Engineer: The target is methylated-DNA--protein-cysteine methyltransferase from Actinomycetota: MGGRRGHRARRVRPAEDQGDHRRAPRGTRGSEGPSPVVTHWWRQPTPVGELTVVAGPNGLCEIELHGPTPPDGDPERDESIAAELDEYFARRRRRFTVPVDLGSVTAVFRRRVLETLYRDVPYGETVSYGELAVMAGRPGAARAVGSTMATNPVPVVVPCHRVLAAGGRIGGYGGGLRMKRALLALERVDV

The starting minibinder is: MDYTYEELLEVFLEEFEEFKEIRKKRYGDTEEEAAKQLLYFVFGIENIDDEIVEKLIEDWKNR

Computed backbone of the complex, before any changes:
Amino acid sequence: MGGRRGHRARRVRPAEDQGDHRRAPRGTRGSEGPSPVVTHWWRQPTPVGELTVVAGPNGLCEIELHGPTPPDGDPERDESIAAELDEYFARRRRRFTVPVDLGSVTAVFRRRVLETLYRDVPYGETVSYGELAVMAGRPGAARAVGSTMATNPVPVVVPCHRVLAAGGRIGGYGGGLRMKRALLALERVDV
Amino acid sequence: MDYTYEELLEVFLEEFEEFKEIRKKRYGDTEEEAAKQLLYFVFGIENIDDEIVEKLIEDWKNR
């Protein structure tokens, strides 16, 4: 088998619908830092799987799409956020109104991309990475938008599932392509 | 729709330095794991030969 991994048939193809489940946020462990930010978390059952949801004093700050390890903070459900998630998955809500705290996204452009996505790409619509780059004020930054999607701390509510790769191809998703397709299908988007 | 090696490397040269640090900090990704995540998110590639990933990282380091 040695060395035969050359480039003959090595034009790389987008993968089939496979889950990507090796993520657990590490940055939330041991939140004993100098900032006294108190967070709460709970597990939210949904048709696409169980989400781990984290909220603090400034709003929803993290959704983990599957993970074995509980985050830091107290186990306590925020009833407003949980209700909006239930309503979304029941197709009774098309727009989230809960506050979203993107303070963990320190790079200015990455935060602007996520804010633009949350505000300006509505339920049932999609944009390409390139279109979102223009909307966020930096034409030509499609690759930075793609990498930003991989670091979205609040998927579902900040709707990275609505962002597609060039040519209408589905692109990646932190919960796997099956979950991305399920979210798009819930919103009646054919991809 | 296949991607060439050059197309993959171009993304690494532009994005991988910052992306790798974010992935390490948030998810504890190794360099190889971060590289695979970049390919997955930008191109939709889930299964890639480890030798290709290693070469991309090496070429990125030697930029």

Analyst: All structures and outcomes here are computational predictions, with nothing measured in an assay.

Engineer: The first round changes the binder's F to V at position 41, in helix 2. What does the phenylalanine touch?

Analyst: It packs against the target's M149, A150 and G172 to G174, and its backbone hydrogen-bonds to Y129. The change is predicted to diminish binding, so the starting design remains the current lead. No reliable pose emerges; valine is probably too short to cover that patch.

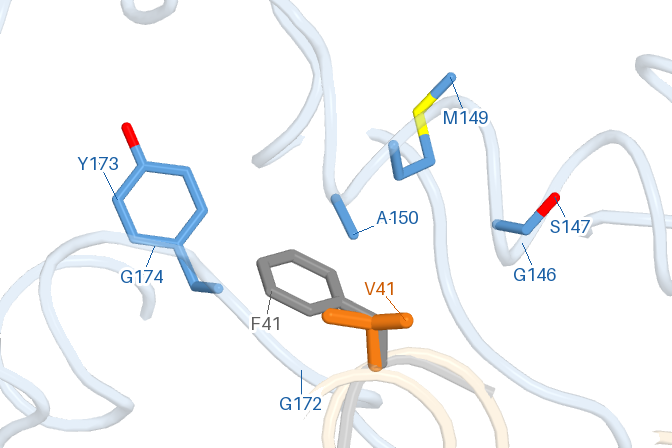
F to V at position 41, laid onto the earlier pose, with the old side chain gray, the new one orange and target residues, including M149, A150 and Y173, blue. These views use one predicted model apiece and draw its polar contacts as dashes; the text follows the consensus of the predictions, so the two can differ.

Engineer: What about F to L at position 19 with E to Q at position 46?

Analyst: F19, in helix 1, rests on the target's S147, A150 and T151, while loop residue E46 grazes its L177. The predicted effect is positive, making this the current lead. L19 keeps S147, the binder's E15 now packs there too, and Q46 still grazes L177. Leucine may fit the target helix more easily, but neither change can be credited alone.

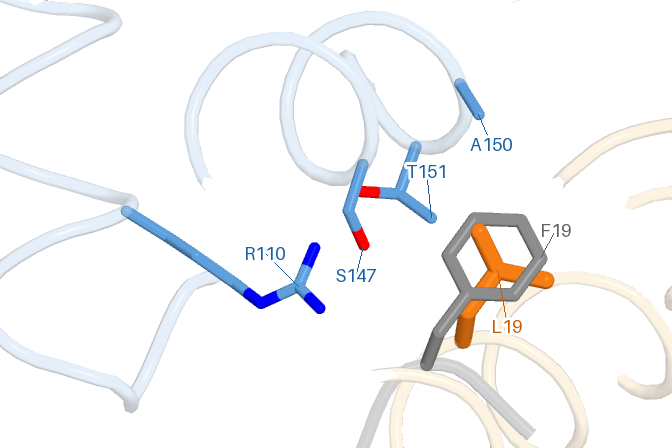
F to L at position 19, beside the target's S147, A150 and T151.

Engineer: And Y to M at position 27?

Analyst: Y27, in helix 1, only brushes the target's A150 and N152. Methionine is expected to hurt and is dropped. The variant has no dependable pose, which such faint contacts don't explain.

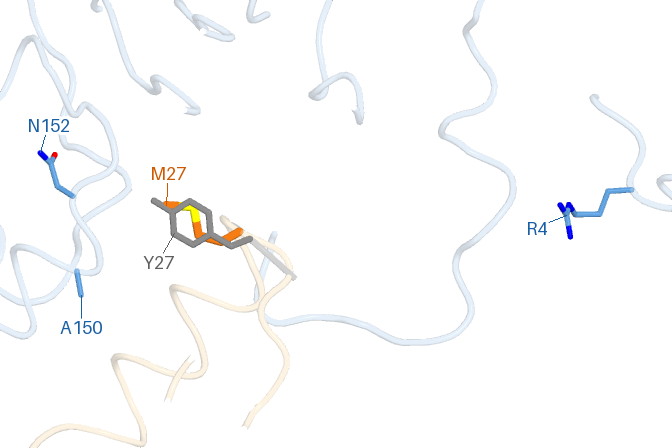
Y to M at position 27, near the target's A150 and N152.

Engineer: How does I to W at position 22 fare?

Analyst: I22, in helix 1, packs on the target's T151. Tryptophan is predicted to stabilize the complex and joins the current lead. It extends the packing to N152 and P153 and hydrogen-bonds to the target's S104 backbone, suggesting that a broad ring with an NH donor suits this spot. The pose shifts: the binder's V42 gains the target's S147, while E10 loses its salt bridge to R143 and Y40 its hydrogen bond to Y173.

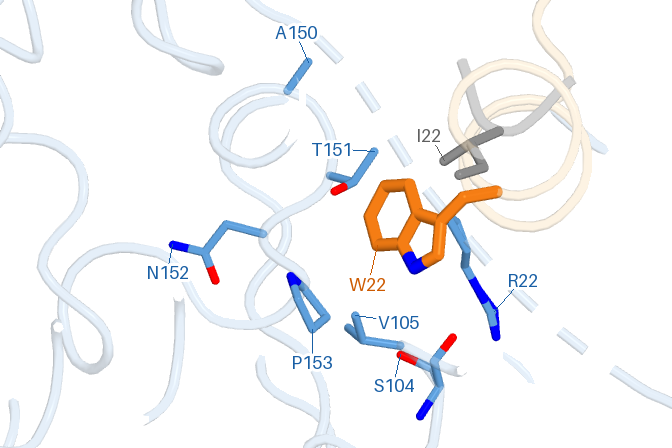
I to W at position 22, with the target's S104, T151, N152 and P153.

Engineer: Next is R to A at position 26.

Analyst: In the current lead, this helix 1 arginine forms salt bridges with the target's E62 and E64 and hydrogen-bonds to the backbones of I63 and P153. The variant is expected to be a weaker binder, so arginine stays. The pose moves, leaving A26 just a backbone hydrogen bond with the target's own R26. Alanine presumably lacks the reach and charge for that acidic strand.

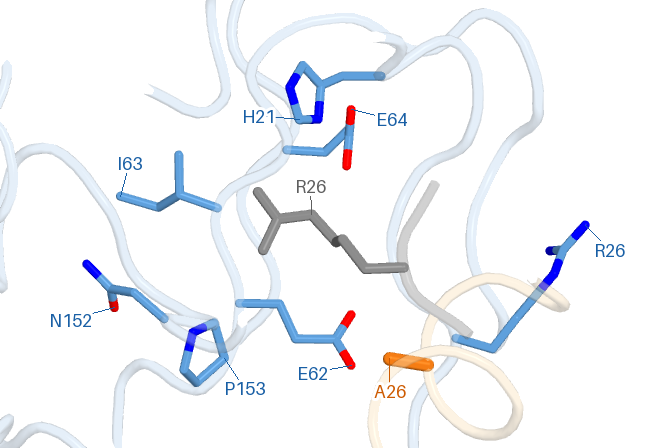
R to A at position 26, by the target's E62, I63, E64 and P153.

Engineer: What of K to E at position 25 with F to Q at position 41?

Analyst: K25, in helix 1, has no lasting target contact; F41 covers the target's M149, A150, G172 and Y173. The predicted effect is strongly negative, and neither is kept. No trustworthy pose forms. Replacing the ring with a polar amide is a likely cause, though the charge reversal could contribute.

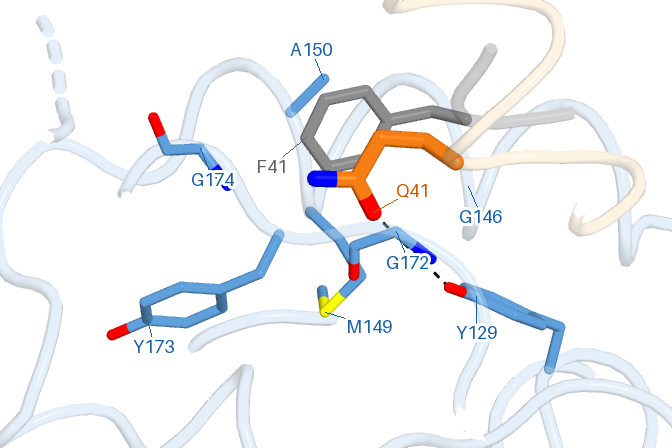
F to Q at position 41, among the target's M149, A150, G172 and Y173.

Engineer: And R to N at position 23 with Y to Q at position 27?

Analyst: The binder's R23, in helix 1, hydrogen-bonds to the target's A150 backbone, and Y27 now leans on the target's R22. The pair is predicted to diminish binding sharply and is discarded. The pose is uncertain. Asparagine may fall short of A150, but losing Y27 is already unfavorable alone.

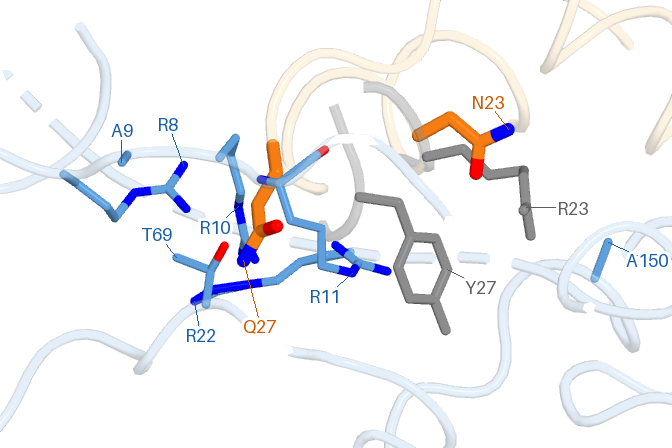
R to N at position 23 and Y to Q at position 27, laid onto the earlier pose near the target's R22 and A150.

Engineer: What does D to E at position 29 do?

Analyst: D29 sits in a binder loop without steady target contact. The change is expected to help and enters the current lead. The pose shifts, yet E29 has no steady partner either, so the contacts leave the gain unexplained.

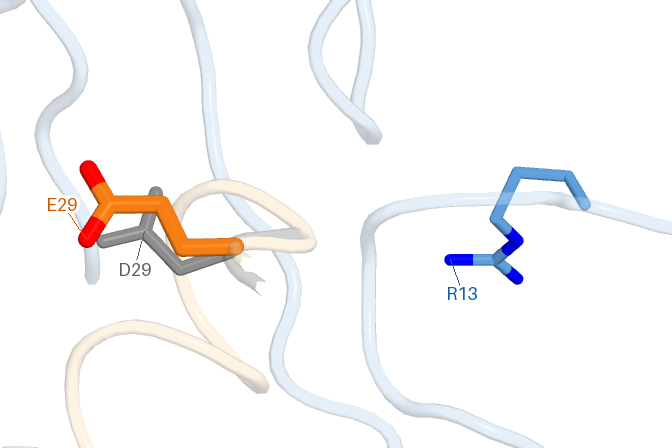
D to E at position 29, with the target's R13.

Engineer: Now Y to E at position 40 with F to H at position 43.

Analyst: Both are in helix 2, Y40 against the target's G172 and L177, F43 against its R143. Together they are predicted to destabilize the complex greatly, so both aromatics stay. In a shifted pose, E40 retains only G172 and H43 just skims R169. The binder's E10 regains its salt bridge to R143, but V42 loses S147. Reduced nonpolar packing probably matters, though the changes can't be separated.

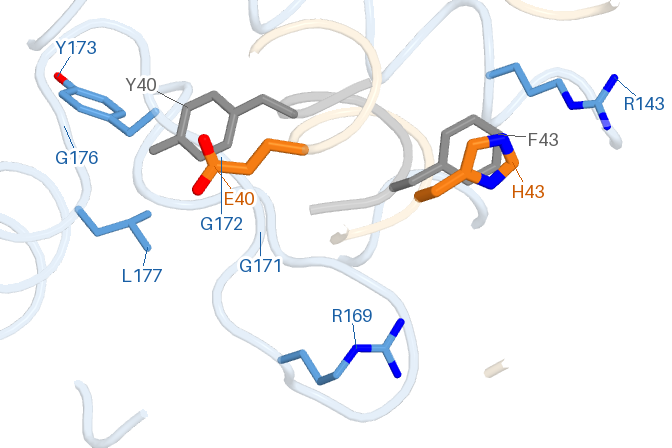
Y to E at position 40 and F to H at position 43, around the target's R143, R169, G172 and L177.

Engineer: How about V to Y at position 42 with G to W at position 44?

Analyst: V42, in helix 2, nestles against the target's R143, G146 and S147; loop residue G44 has no consistent contact. This is expected to be a much weaker binder and is set aside. No convincing pose appears. Tyrosine may crowd the target helix, or tryptophan may distort a turn that needs glycine.

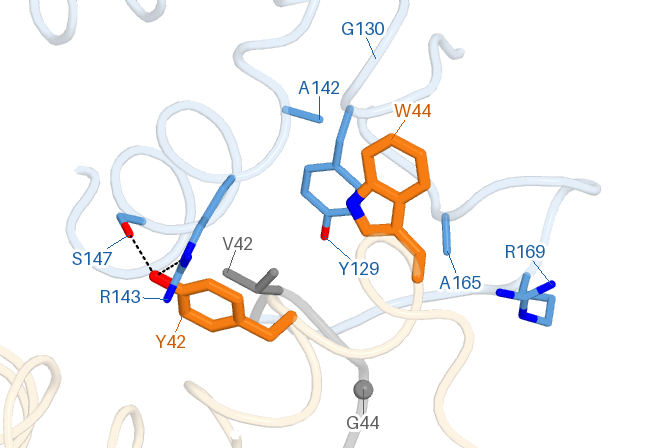
V to Y at position 42 and G to W at position 44, near the target's Y129, R143 and S147.

Engineer: And E to T at position 15 with Q to M at position 37?

Analyst: E15, in helix 1, packs on the target's A144 and S147, hydrogen-bonds to S147, and meets R110 through a salt bridge and a backbone hydrogen bond. Q37, in helix 2, has no steady contact. The pair is predicted to boost binding and becomes the current lead. T15 keeps everything but the salt bridge, M37 stays disengaged, and a pose shift brings the binder's E18 onto the target's A107. A compact hydroxyl side chain may suit these small target residues, but M37 could contribute indirectly.

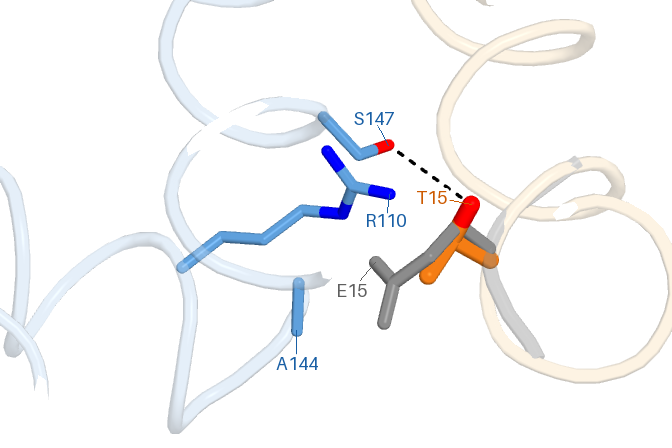
E to T at position 15, with the old binder laid onto the new pose beside the target's R110, A144 and S147.

Engineer: What about F to Y at position 41?

Analyst: F41 still lies across the target's M149, A150 and G172 to G174. Tyrosine is expected to hurt badly and is not adopted. There is no credible pose. Given valine's result too, the site seems to need a full ring while having no room or partner for a hydroxyl.

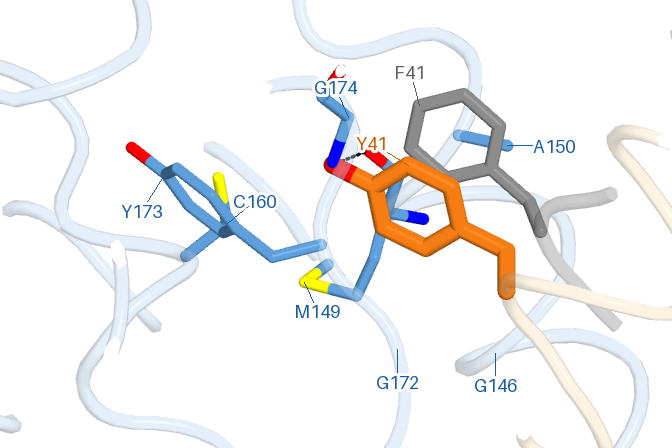
F to Y at position 41, among the target's M149, A150, C160 and Y173.

Engineer: And Y to I at position 27?

Analyst: Y27 now makes only glancing contact with the target's E64. The predicted effect is heavily negative, so tyrosine stays. Again no pose is reliable. Its target contacts don't account for this; the ring may instead support the binder's own fold.

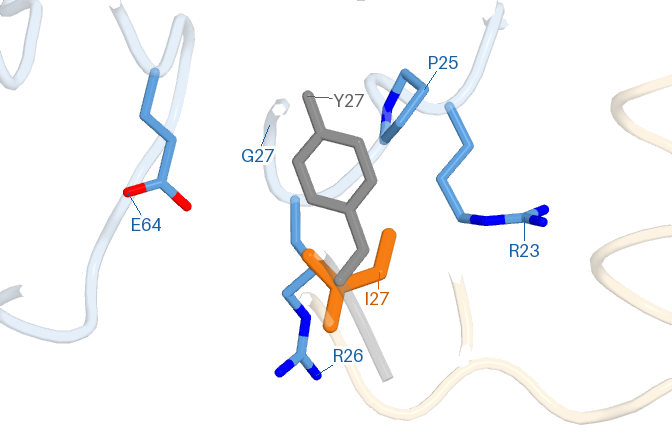
Y to I at position 27, near the target's R23, P25 and E64.

Engineer: What happens with R to E at position 26?

Analyst: The binder's R26 packs on the target's E62 and P153, pairs with E64, and hydrogen-bonds to the I63 and P153 backbones. Glutamate is predicted to destabilize the complex and is left out. The pose shifts, with E26 close to the like-charged E62. As with alanine, the lost positive charge and hydrogen bonds probably matter, and repulsion may add to the cost.

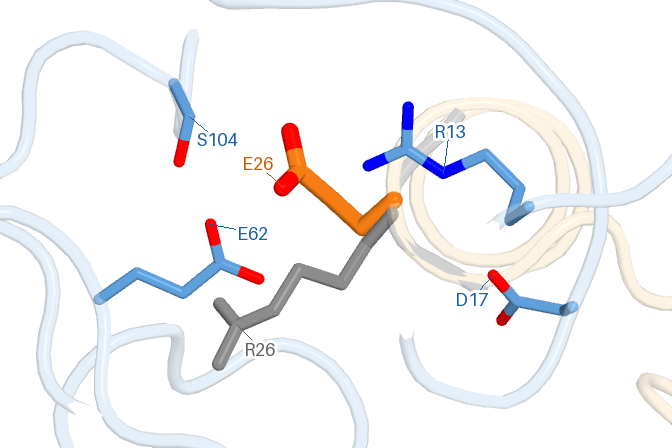
R to E at position 26, with the old binder laid onto the new pose near the target's E62 and S104.

Engineer: And L to F at position 19 with W to I at position 22?

Analyst: L19 now packs on the target's S147, A150 and T151, while W22 spans T151 to P153 and bonds to the S104 backbone. Restoring these starting residues is predicted to diminish binding severely, so the current lead stands. No dependable pose remains. Losing tryptophan likely contributes, given its earlier solo gain; phenylalanine's share is unknown.

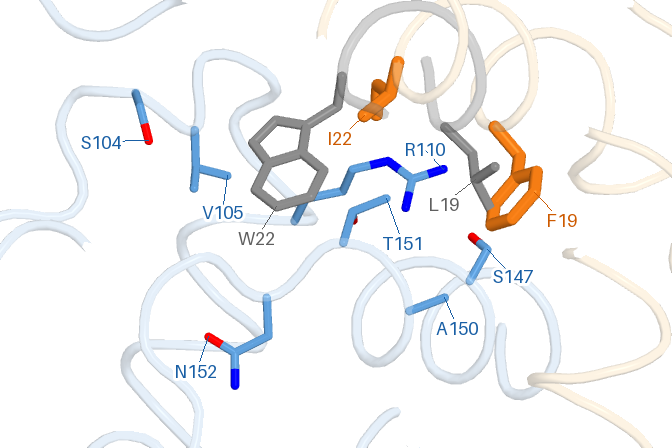
L to F at position 19 and W to I at position 22, by the target's S104, S147, A150 and T151.

Engineer: Which design is best overall?

Analyst: The one carrying T15, L19, W22, E29, M37 and Q46, expected to be a far stronger binder than the start, with a confidently modelled interface: MDYTYEELLEVFLETFEELKEWRKKRYGETEEEAAKMLLYFVFGIQNIDDEIVEKLIEDWKNR

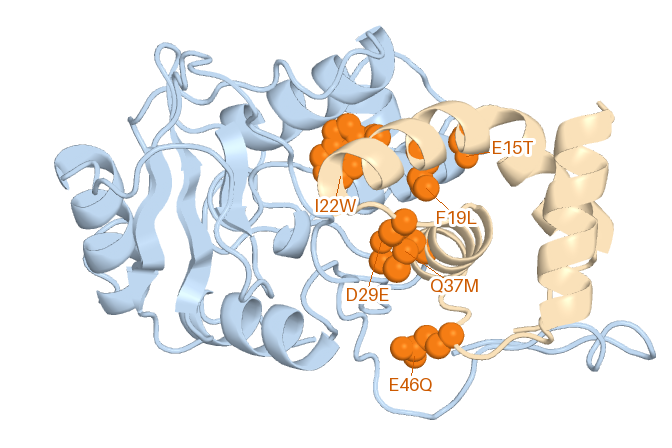
The whole final complex, with the target pale blue, the binder pale orange and side chains that differ from the start as orange spheres.

Engineer: So what does this target want from a binder?

Analyst: The predictions favor close packing along the target helix from R143 to T151, with polar anchors around it. On binder helix 1, they favor tryptophan at 22, reaching the target's S104 and P153, and arginine at 26, facing its acidic E62 and E64. Threonine at 15, leucine at 19 and arginine at 23 also fit, on evidence from paired changes, while E18 pairs with the target's R110.

On binder helix 2, they favor phenylalanine at 41, against the target's M149 and glycine-rich loop, and, less certainly, aromatics at 40 and 43 with compact valine at 42. They disfavor shrinking F41 or making it more polar, removing the positive charge at 26, adding bulk at 42 and 44 together, and replacing Y27, however modest its contacts look.